Engineer: The target is PHLOEM PROTEIN 2-LIKE A9-like protein from Cyperoideae, possibly one domain of it: MSTSSSPSPHYKGSTQPNAEQHVHEKEGTVVIKPLALDIIWGKDSRYWHLDAEKNIAELVQVSWLEVNGSLGMKHLKPGTRYKLEFKVMLKPDAFGWNNSPVYIMVKPGKNSNYIWKNTDLSKIKEEQKSSTFTIPSGSFLEFAMTSSSDDDKLTFGLFEIWARKWKGGLVIKEVVISEVQ

The starting design is a 65-residue minibinder: DAAMDREIASMTTAQLIQSRKQGIDRMHELLGEVDAGPVNDELMNQVMKLRVEIRKLQGELERRQ

Folding the sequences together gives this model.
């Protein structure tokens, strides 16, 4: 009954019961592995392969790329500047990225606006394909939490929801949040 | 926000379905504006806020099933 009625957008994420097992913190650096992320369409193997053994998320194909994550204040010091980076790979058969930059976005508190940078994945050089690289490219996304409330959080994500065309072959390895300086 | 949560809680299932459709249609209109010119902070924030609304509507529809 629930999904049989129409070809409407599917906004269900990939929430995992043991997400905290995939968040690792050391000396002001937090590494978030893909099984801790909320990946839209992520439980549907037509669109994503979530590989628990390798702890990676492989995009088979989507037209609506949306990957969400959050990080509670226990991991973040108010007023400290951080950077956020996605560690990713492009498979040799990646497609659909031309003129469709991906947006890396952060919301540093529930009452904050989003800030972002984008990356054109079609500009990644051939010798870098099948190697891990960092996005955003050429620069990094900096933020500081403006709230000291213990129940606030950083919200962040990776988005390509604007082009409305099929794209695939992106592999997400991890998200790294670290102090600047 | 609280006002959005109260509004969604008071809607019938039929109203939720219609509101989700209207939200998706508006998202496509805003995305057309992104295609037509440079992305600015205000347009991006509108898109992201609308995304939250659509997800809340979808979540409530799923909860009622």
């Amino acid at each position: 009954m629930s999904t049989s009625s129409s070809p409407s957008p599917h906004y269900k994420g990939s929430t995992q019961p043991n997400a905290e097992q995939h968040v690792h913190e050391k000396e002001g650096t937090v590494v978030i592995k893909p099984l801790a992320l909320d990946i839209i369409w992520g439980k549907d193997s037509r669109y994503w392969h979530l590989d628990a053994e390798k702890n990676i998320a492989e995009l088979v194909q989507v037209s609506w790329l949306e990957v969400n994550g959050s990080l509670g204040m226990k991991h973040l010091k108010p007023g400290t500047r951080y950077k956020l980076e996605f560690k990713v790979m492009l498979k040799p058969d990646a497609f659909g990225w031309n003129n469709s930059p991906v947006y890396i976005m952060v919301k540093p508190g529930k009452n904050s606006n989003y800030i972002w940078k984008n990356t054109d994945l079609s500009k990644i050089k051939e010798e870098q394909k099948s190697s891990t690289f960092t996005i955003p490219s050429g620069s990094f996304l900096e933020f500081a939490m403006t709230s000291s409330s213990d129940d606030d959080k950083l919200t962040f994500g990776l988005f390509e929801i604007w082009a409305r065309k099929w794209k695939g072959g992106l592999v997400i390895k991890e998200v790294v949040i670290s102090e600047v300086q | 926000d609280a006002a959005m949560d109260r509004e969604i809680a008071s809607m019938t299932t039929a109203q939720l379905i219609q509101s989700r459709k209207q939200g998706i249609d508006r998202m496509h209109e805003l995305l057309g504006e992104v295609d037509a010119g440079p992305v600015n902070d205000e347009l991006m924030n509108q898109v992201m806020k609308l995304r939250v609304e659509i997800r809340k509507l979808q979540g409530e529809l799923e909860r009622r099933q």

Where do they meet?

Analyst: All structures and binding outcomes here are computed predictions, not measurements. Binder helix 2 lies against target loop residues Trp64, Ile161, Trp162 and Arg164. Helix 3 covers a largely hydrophobic patch that includes target Tyr103, Met105, Tyr114, Trp116 and Phe159, and directs arginines toward target Glu66.

Engineer: The start is our incumbent, and the first round is p.Asn45Leu + p.Arg51Val, in helix 3. Binder Asn45 touches target Asn113, while Arg51 meets target Phe159 and forms a salt bridge with Glu66. What happens?

Analyst: The pair ranks worse, with no reliable placement on the target. Replacing polar side chains with hydrocarbons may leave their polar partners unsatisfied, but neither edit can be blamed alone.

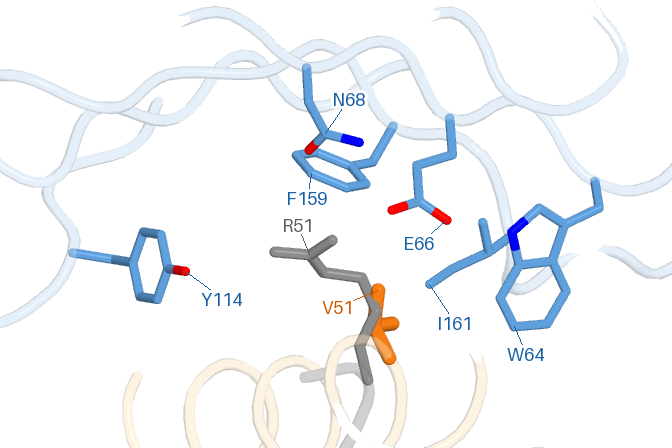
The p.Arg51Val site, with the old side chain gray, the new one orange, and target residues including Glu66 and Phe159 blue. Each close-up shows one of several predicted models, with close polar atoms joined by dashes; the text follows the consensus of the predictions, so the two can differ.

Engineer: What about p.Met48Leu? This helix 3 methionine rests against target Met105, Tyr114 and Phe159.

Analyst: Predicted affinity is lower, and the binding arrangement is uncertain. Leucine is also hydrophobic, but its shorter, branched chain probably cannot reach across this patch.

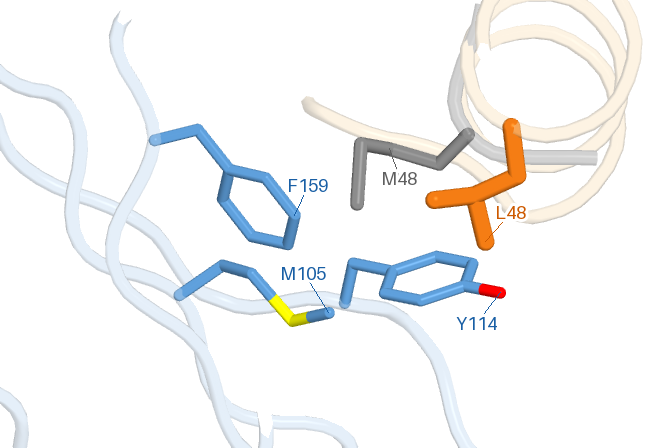
The p.Met48Leu site with target Met105, Tyr114 and Phe159.

Engineer: And p.Arg20Leu, in helix 2, where the arginine has no consistent contact with the target?

Analyst: It underperforms in silico and yields no dependable pose. The contacts do not explain why.

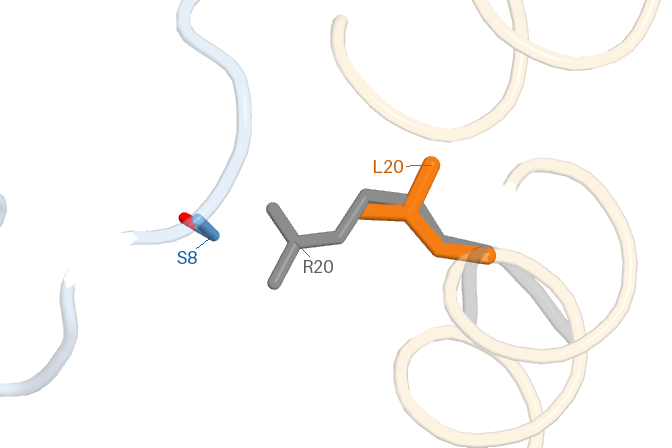
The p.Arg20Leu variant laid onto the incumbent's pose, near target Ser8.

Engineer: Next is p.Met27Asn + p.Arg51Asn. Binder Met27, in helix 2, touches target Trp64, and Arg51 contacts target Glu66 and Phe159.

Analyst: It ranks about level, so the incumbent stays. Asn27 meets target Trp162 and Asn51 meets target Ile161. Binder Ile24 and Asp25 pick up target Arg164, and binder His28 picks up Trp162, while binder Val39 leaves target Trp116. The gains may offset the lost Glu66 salt bridge.

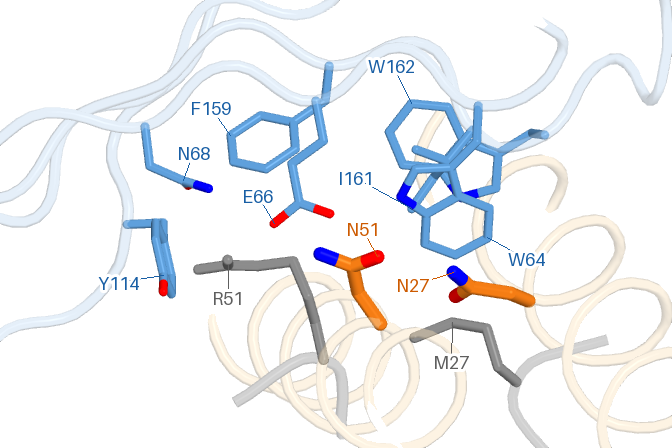
The p.Met27Asn + p.Arg51Asn sites with target Trp64, Glu66, Phe159, Ile161 and Trp162.

Engineer: How does p.Arg55Phe fare? This helix 3 arginine lies against target Tyr11 and pairs with target Asp38 and Glu66.

Analyst: The edit is computed to be unfavorable, and the complex is too uncertain to read. Phenylalanine has no charge to offer those carboxylates, which is the likely cost.

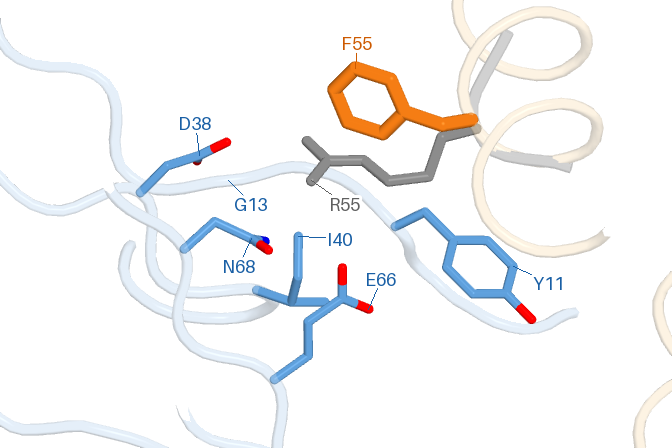
The p.Arg55Phe variant laid onto the incumbent's pose, with target Tyr11, Asp38 and Glu66.

Engineer: Then comes p.Ile54Val + p.Glu62Asn. Neither of these helix 3 residues touches the target steadily.

Analyst: The pair ranks better and becomes the incumbent. Val54 settles against target Trp64, and Asn62 grazes target Trp41. Binder Ile24 gains target Trp162 and Arg164, and binder Lys21 ends up near that same arginine. Binder Val39 and Asn45 lose target Trp116 and Asn113, respectively. The smaller valine may let the helices reseat, although the two edits' effects cannot be separated.

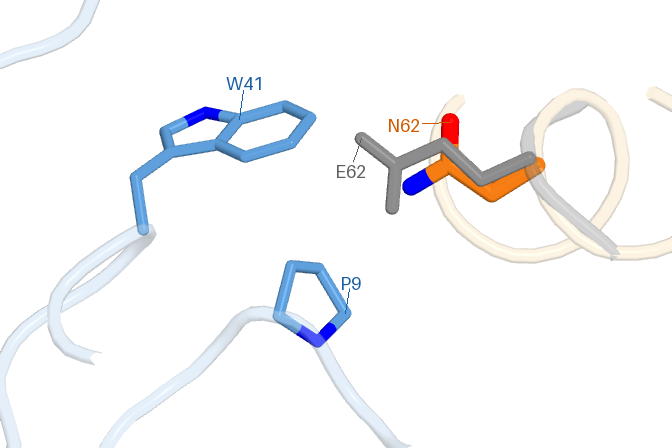
The p.Glu62Asn site with target Pro9 and Trp41, the old binder laid onto the new pose.

Engineer: On that design, what does p.Asp25Trp + p.Val54Glu do? Asp25, in helix 2, has a salt bridge to target Arg164, and Val54 has its contact with target Trp64.

Analyst: Predicted affinity is far lower, and no trustworthy pose emerges. One edit swaps a charge partner for a bulky ring, and the other puts a carboxylate against an aromatic surface. Either could be responsible.

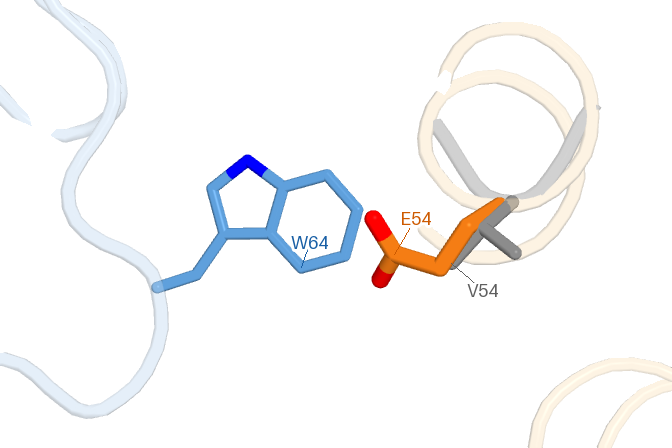
The p.Val54Glu site beside target Trp64, the variant laid onto the incumbent's pose.

Engineer: What about p.Lys21Glu? This is the helix 2 lysine close to target Arg164.

Analyst: It outperforms the incumbent in silico by a wide margin and is carried forward. Glu21 forms a salt bridge and a backbone hydrogen bond with Arg164, and binder Met27 gains target Trp162. Turning repulsion between positive charges into attraction is the likely explanation.

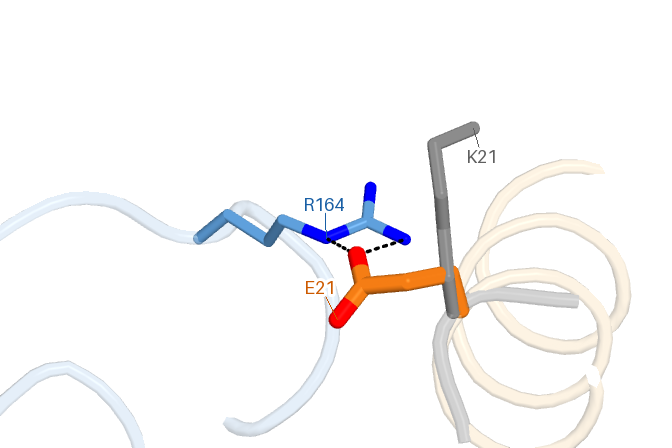
The p.Lys21Glu site with target Arg164.

Engineer: Next is p.Met44Tyr, in helix 3. The methionine currently sits against target Met105, Tyr114 and Trp116.

Analyst: That ranks far worse, and the binder cannot be placed with confidence. A rigid ring with a polar tip probably fits poorly where a flexible chain lies among large neighbors.

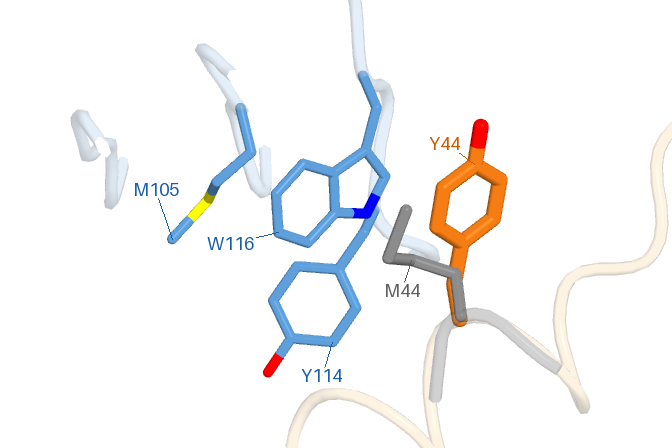
The p.Met44Tyr site with target Met105, Tyr114 and Trp116.

Engineer: And p.Met44Ile, starting from those same contacts?

Analyst: Predicted affinity is lower. Isoleucine still touches target Met105, Tyr114 and Trp116, so the contacts alone do not account for it. Together with tyrosine, it suggests that the site prefers a pliable, unbranched chain.

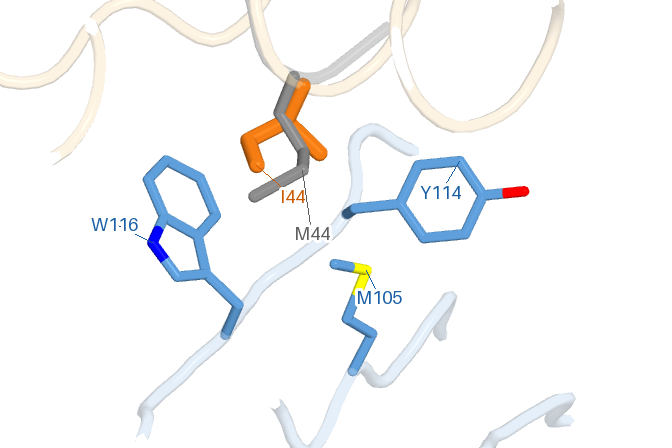
The p.Met44Ile site with target Met105, Tyr114 and Trp116.

Engineer: In helix 2, Leu31 leans on target Tyr103 and Trp162. How does p.Leu31Phe compare?

Analyst: It is computed to be strongly unfavorable. Phe31 keeps both partners, but binder Ile24 and Met27 lose target Trp162, and binder Arg55 loses target Trp64. The larger ring may wedge the surrounding interface apart.

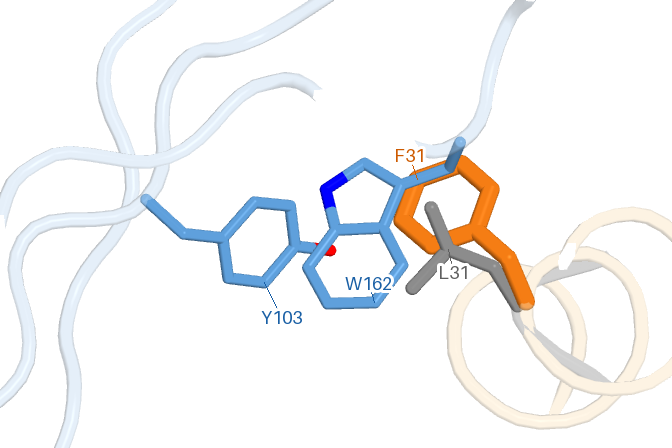
The p.Leu31Phe site with target Tyr103 and Trp162, the old binder laid onto the new pose.

Engineer: Now p.Met48Leu returns, on the current incumbent. Met48 still spans target Met105, Tyr114 and Phe159.

Analyst: Here it ranks far worse. Leu48 retains only Tyr114. Binder Met27 and His28 lose their packing against target Trp162, and binder Asn45 loses a hydrogen bond to target Asn113. This supports the idea that methionine's reach matters.

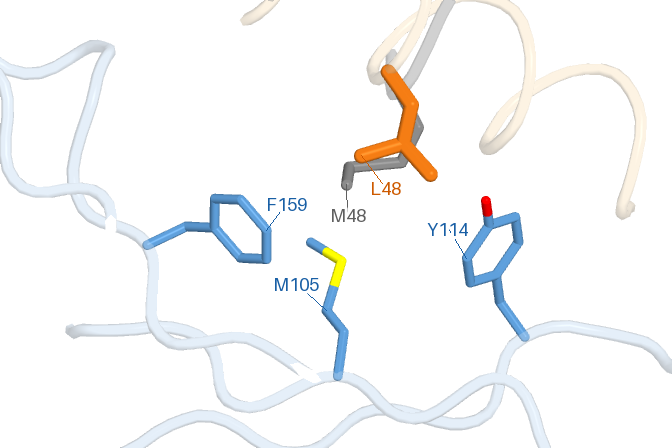
The p.Met48Leu site among target Met105, Tyr114 and Phe159.

Engineer: What does p.Met48Val do against that same patch?

Analyst: It underperforms badly in silico. Valine also reaches only target Tyr114. Binder Met27 and Val47 come off target Trp162, and the hydrogen bond from binder Asn45 to target Asn113 disappears. Hydrophobicity without length seems insufficient.

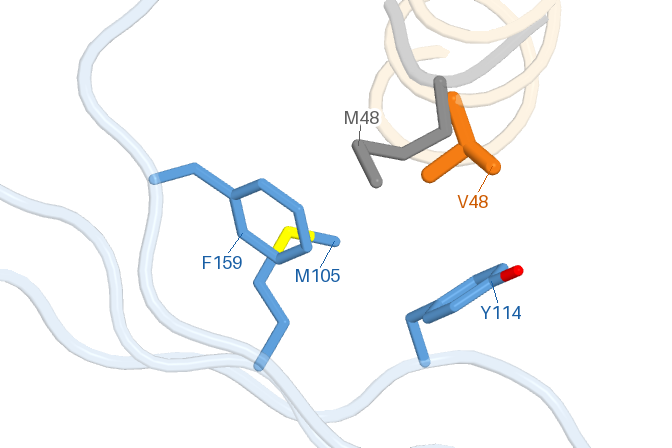
The p.Met48Val site with target Met105, Tyr114 and Phe159.

Engineer: And p.Leu31Ile, at the position facing target Tyr103 and Trp162?

Analyst: Predicted affinity is higher, making this the incumbent. Ile31 holds both partners, binder Asp35 gains a hydrogen bond to target Asn118, and binder Met44 reaches target Tyr103. Moving the branch without adding volume may let neighboring residues sit closer.

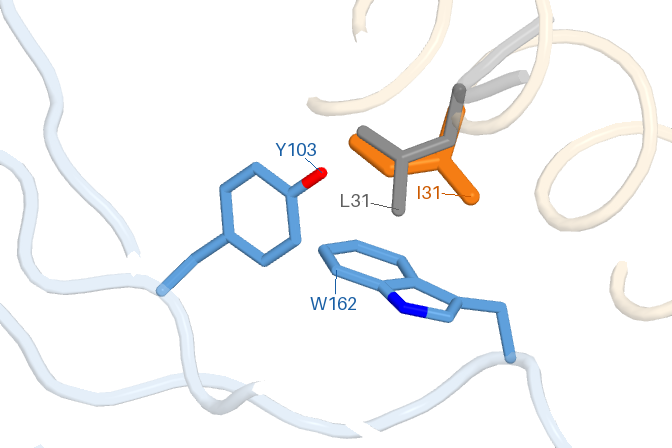
The p.Leu31Ile site with target Tyr103 and Trp162.

Engineer: Next is p.Val34Pro, late in helix 2, where the valine now touches target Trp116.

Analyst: It ranks far worse. Pro34 contacts target Pro101 instead, and binder Asp35 loses its hydrogen bonds to target Tyr103 and Asn118. Proline lacks a backbone amide hydrogen, so it probably distorts the helix and displaces its neighbor.

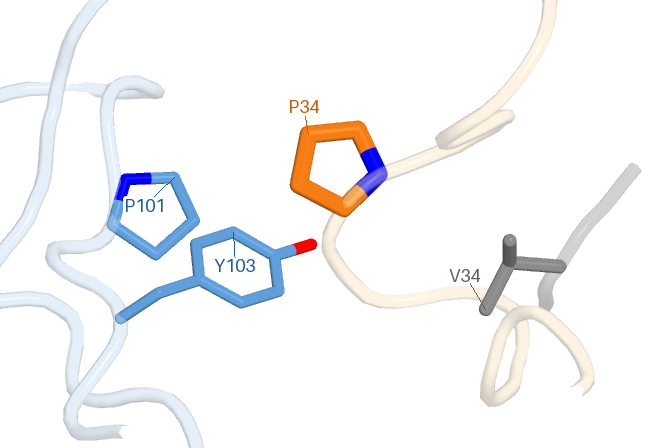
The p.Val34Pro site with target Pro101 and Tyr103, the old binder laid onto the new pose.

Engineer: How about p.Ile31Ser? The isoleucine lies against target Tyr103 and Trp162.

Analyst: Predicted affinity is much lower. Ser31 makes a hydrogen bond to Tyr103 but gives up the packing against both rings. Binder Glu21 loses its backbone hydrogen bond to target Arg164, binder Asp41 its hydrogen bond to target Asn113, and binder Met44 its contact with target Tyr114. A small polar group apparently cannot replace the hydrophobic bulk.

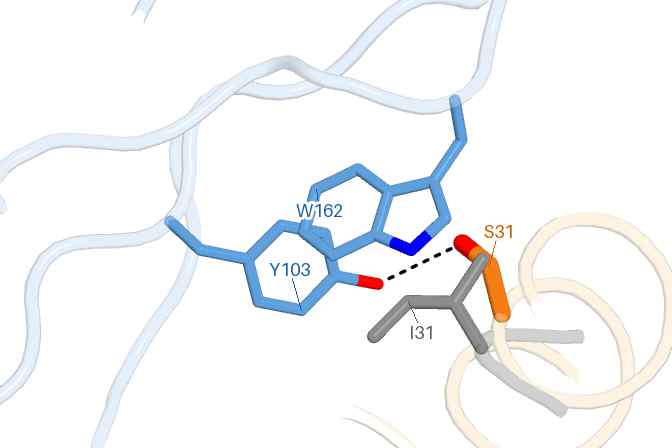
The p.Ile31Ser site with target Tyr103 and Trp162.

Engineer: Then there is p.His28Val + p.Arg55Lys. His28, in helix 2, rests on target Trp162 and hydrogen-bonds to its backbone. Arg55 now touches target Ile40 and Trp64 and pairs with Glu66.

Analyst: The combination is computed to be unfavorable. Val28 still touches Trp162, but its side chain cannot hydrogen-bond. Lys55 keeps Trp64 and the Glu66 salt bridge, trading target Ile40 for Tyr11. Binder Arg51 gains target Trp64, whereas binder Ile24 loses Trp64 and Trp162, and binder Met27 loses Trp162. A looser helix 2 is plausible, though neither edit is isolated.

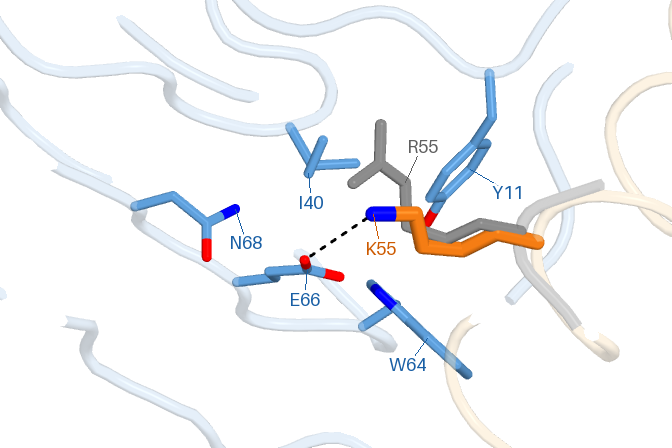
The p.Arg55Lys site with target Tyr11, Ile40, Trp64 and Glu66.

Engineer: What about p.Met48Arg, at the methionine contacting target Met105, Tyr114 and Phe159?

Analyst: It ranks far worse, leaving no credible pose to inspect. Arginine has length and flexibility, but burying its charge in this hydrophobic patch is probably costly.

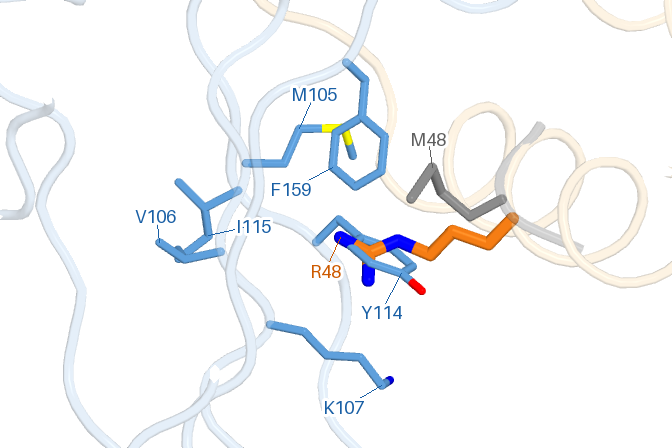
The p.Met48Arg variant laid onto the incumbent's pose, with target Met105, Lys107, Tyr114 and Phe159.

Engineer: Which design ranks best overall?

Analyst: The one carrying p.Lys21Glu + p.Leu31Ile + p.Ile54Val + p.Glu62Asn. It ranks far better than the start, and its interface is predicted with confidence. Its sequence is: DAAMDREIASMTTAQLIQSREQGIDRMHELIGEVDAGPVNDELMNQVMKLRVEVRKLQGELNRRQ

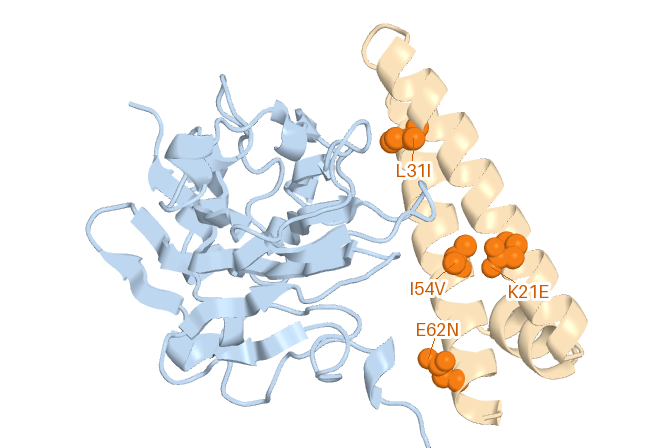
The whole final complex, with the target pale blue, the binder pale orange, and side chains that differ from the start as orange spheres.

Engineer: So what does this target want from a binder?

Analyst: The predictions favor a closely fitted hydrophobic center flanked by complementary charges. On helix 2, acidic Glu21 and Asp25 pair with target Arg164, and the charge reversal at position 21 gives the clearest gain. Binder Ile24, Met27, His28 and Ile31 gather around target Trp162. Position 31 does best with a medium aliphatic chain, isoleucine ranking above leucine. Binder Asp35 adds hydrogen bonds to target Tyr103 and Asn118.

On helix 3, flexible methionines are favored at 44 and 48, covering target Met105 and the surrounding aromatic rings. Binder Val54 offers a small hydrophobic surface to target Trp64, while binder Arg51 and Arg55 pair with target Glu66. The case for Val54 and Asn62 rests on paired edits, and Arg51 can be replaced in one combination without a clear cost.

The predictions disfavor positive charge beside target Arg164, phenylalanine or serine at binder position 31, proline at 34, a ring or branch at 44, shorter or charged chains at 48, and phenylalanine at 55. They also favor keeping binder Arg20 over leucine, even though it has no steady partner on the target.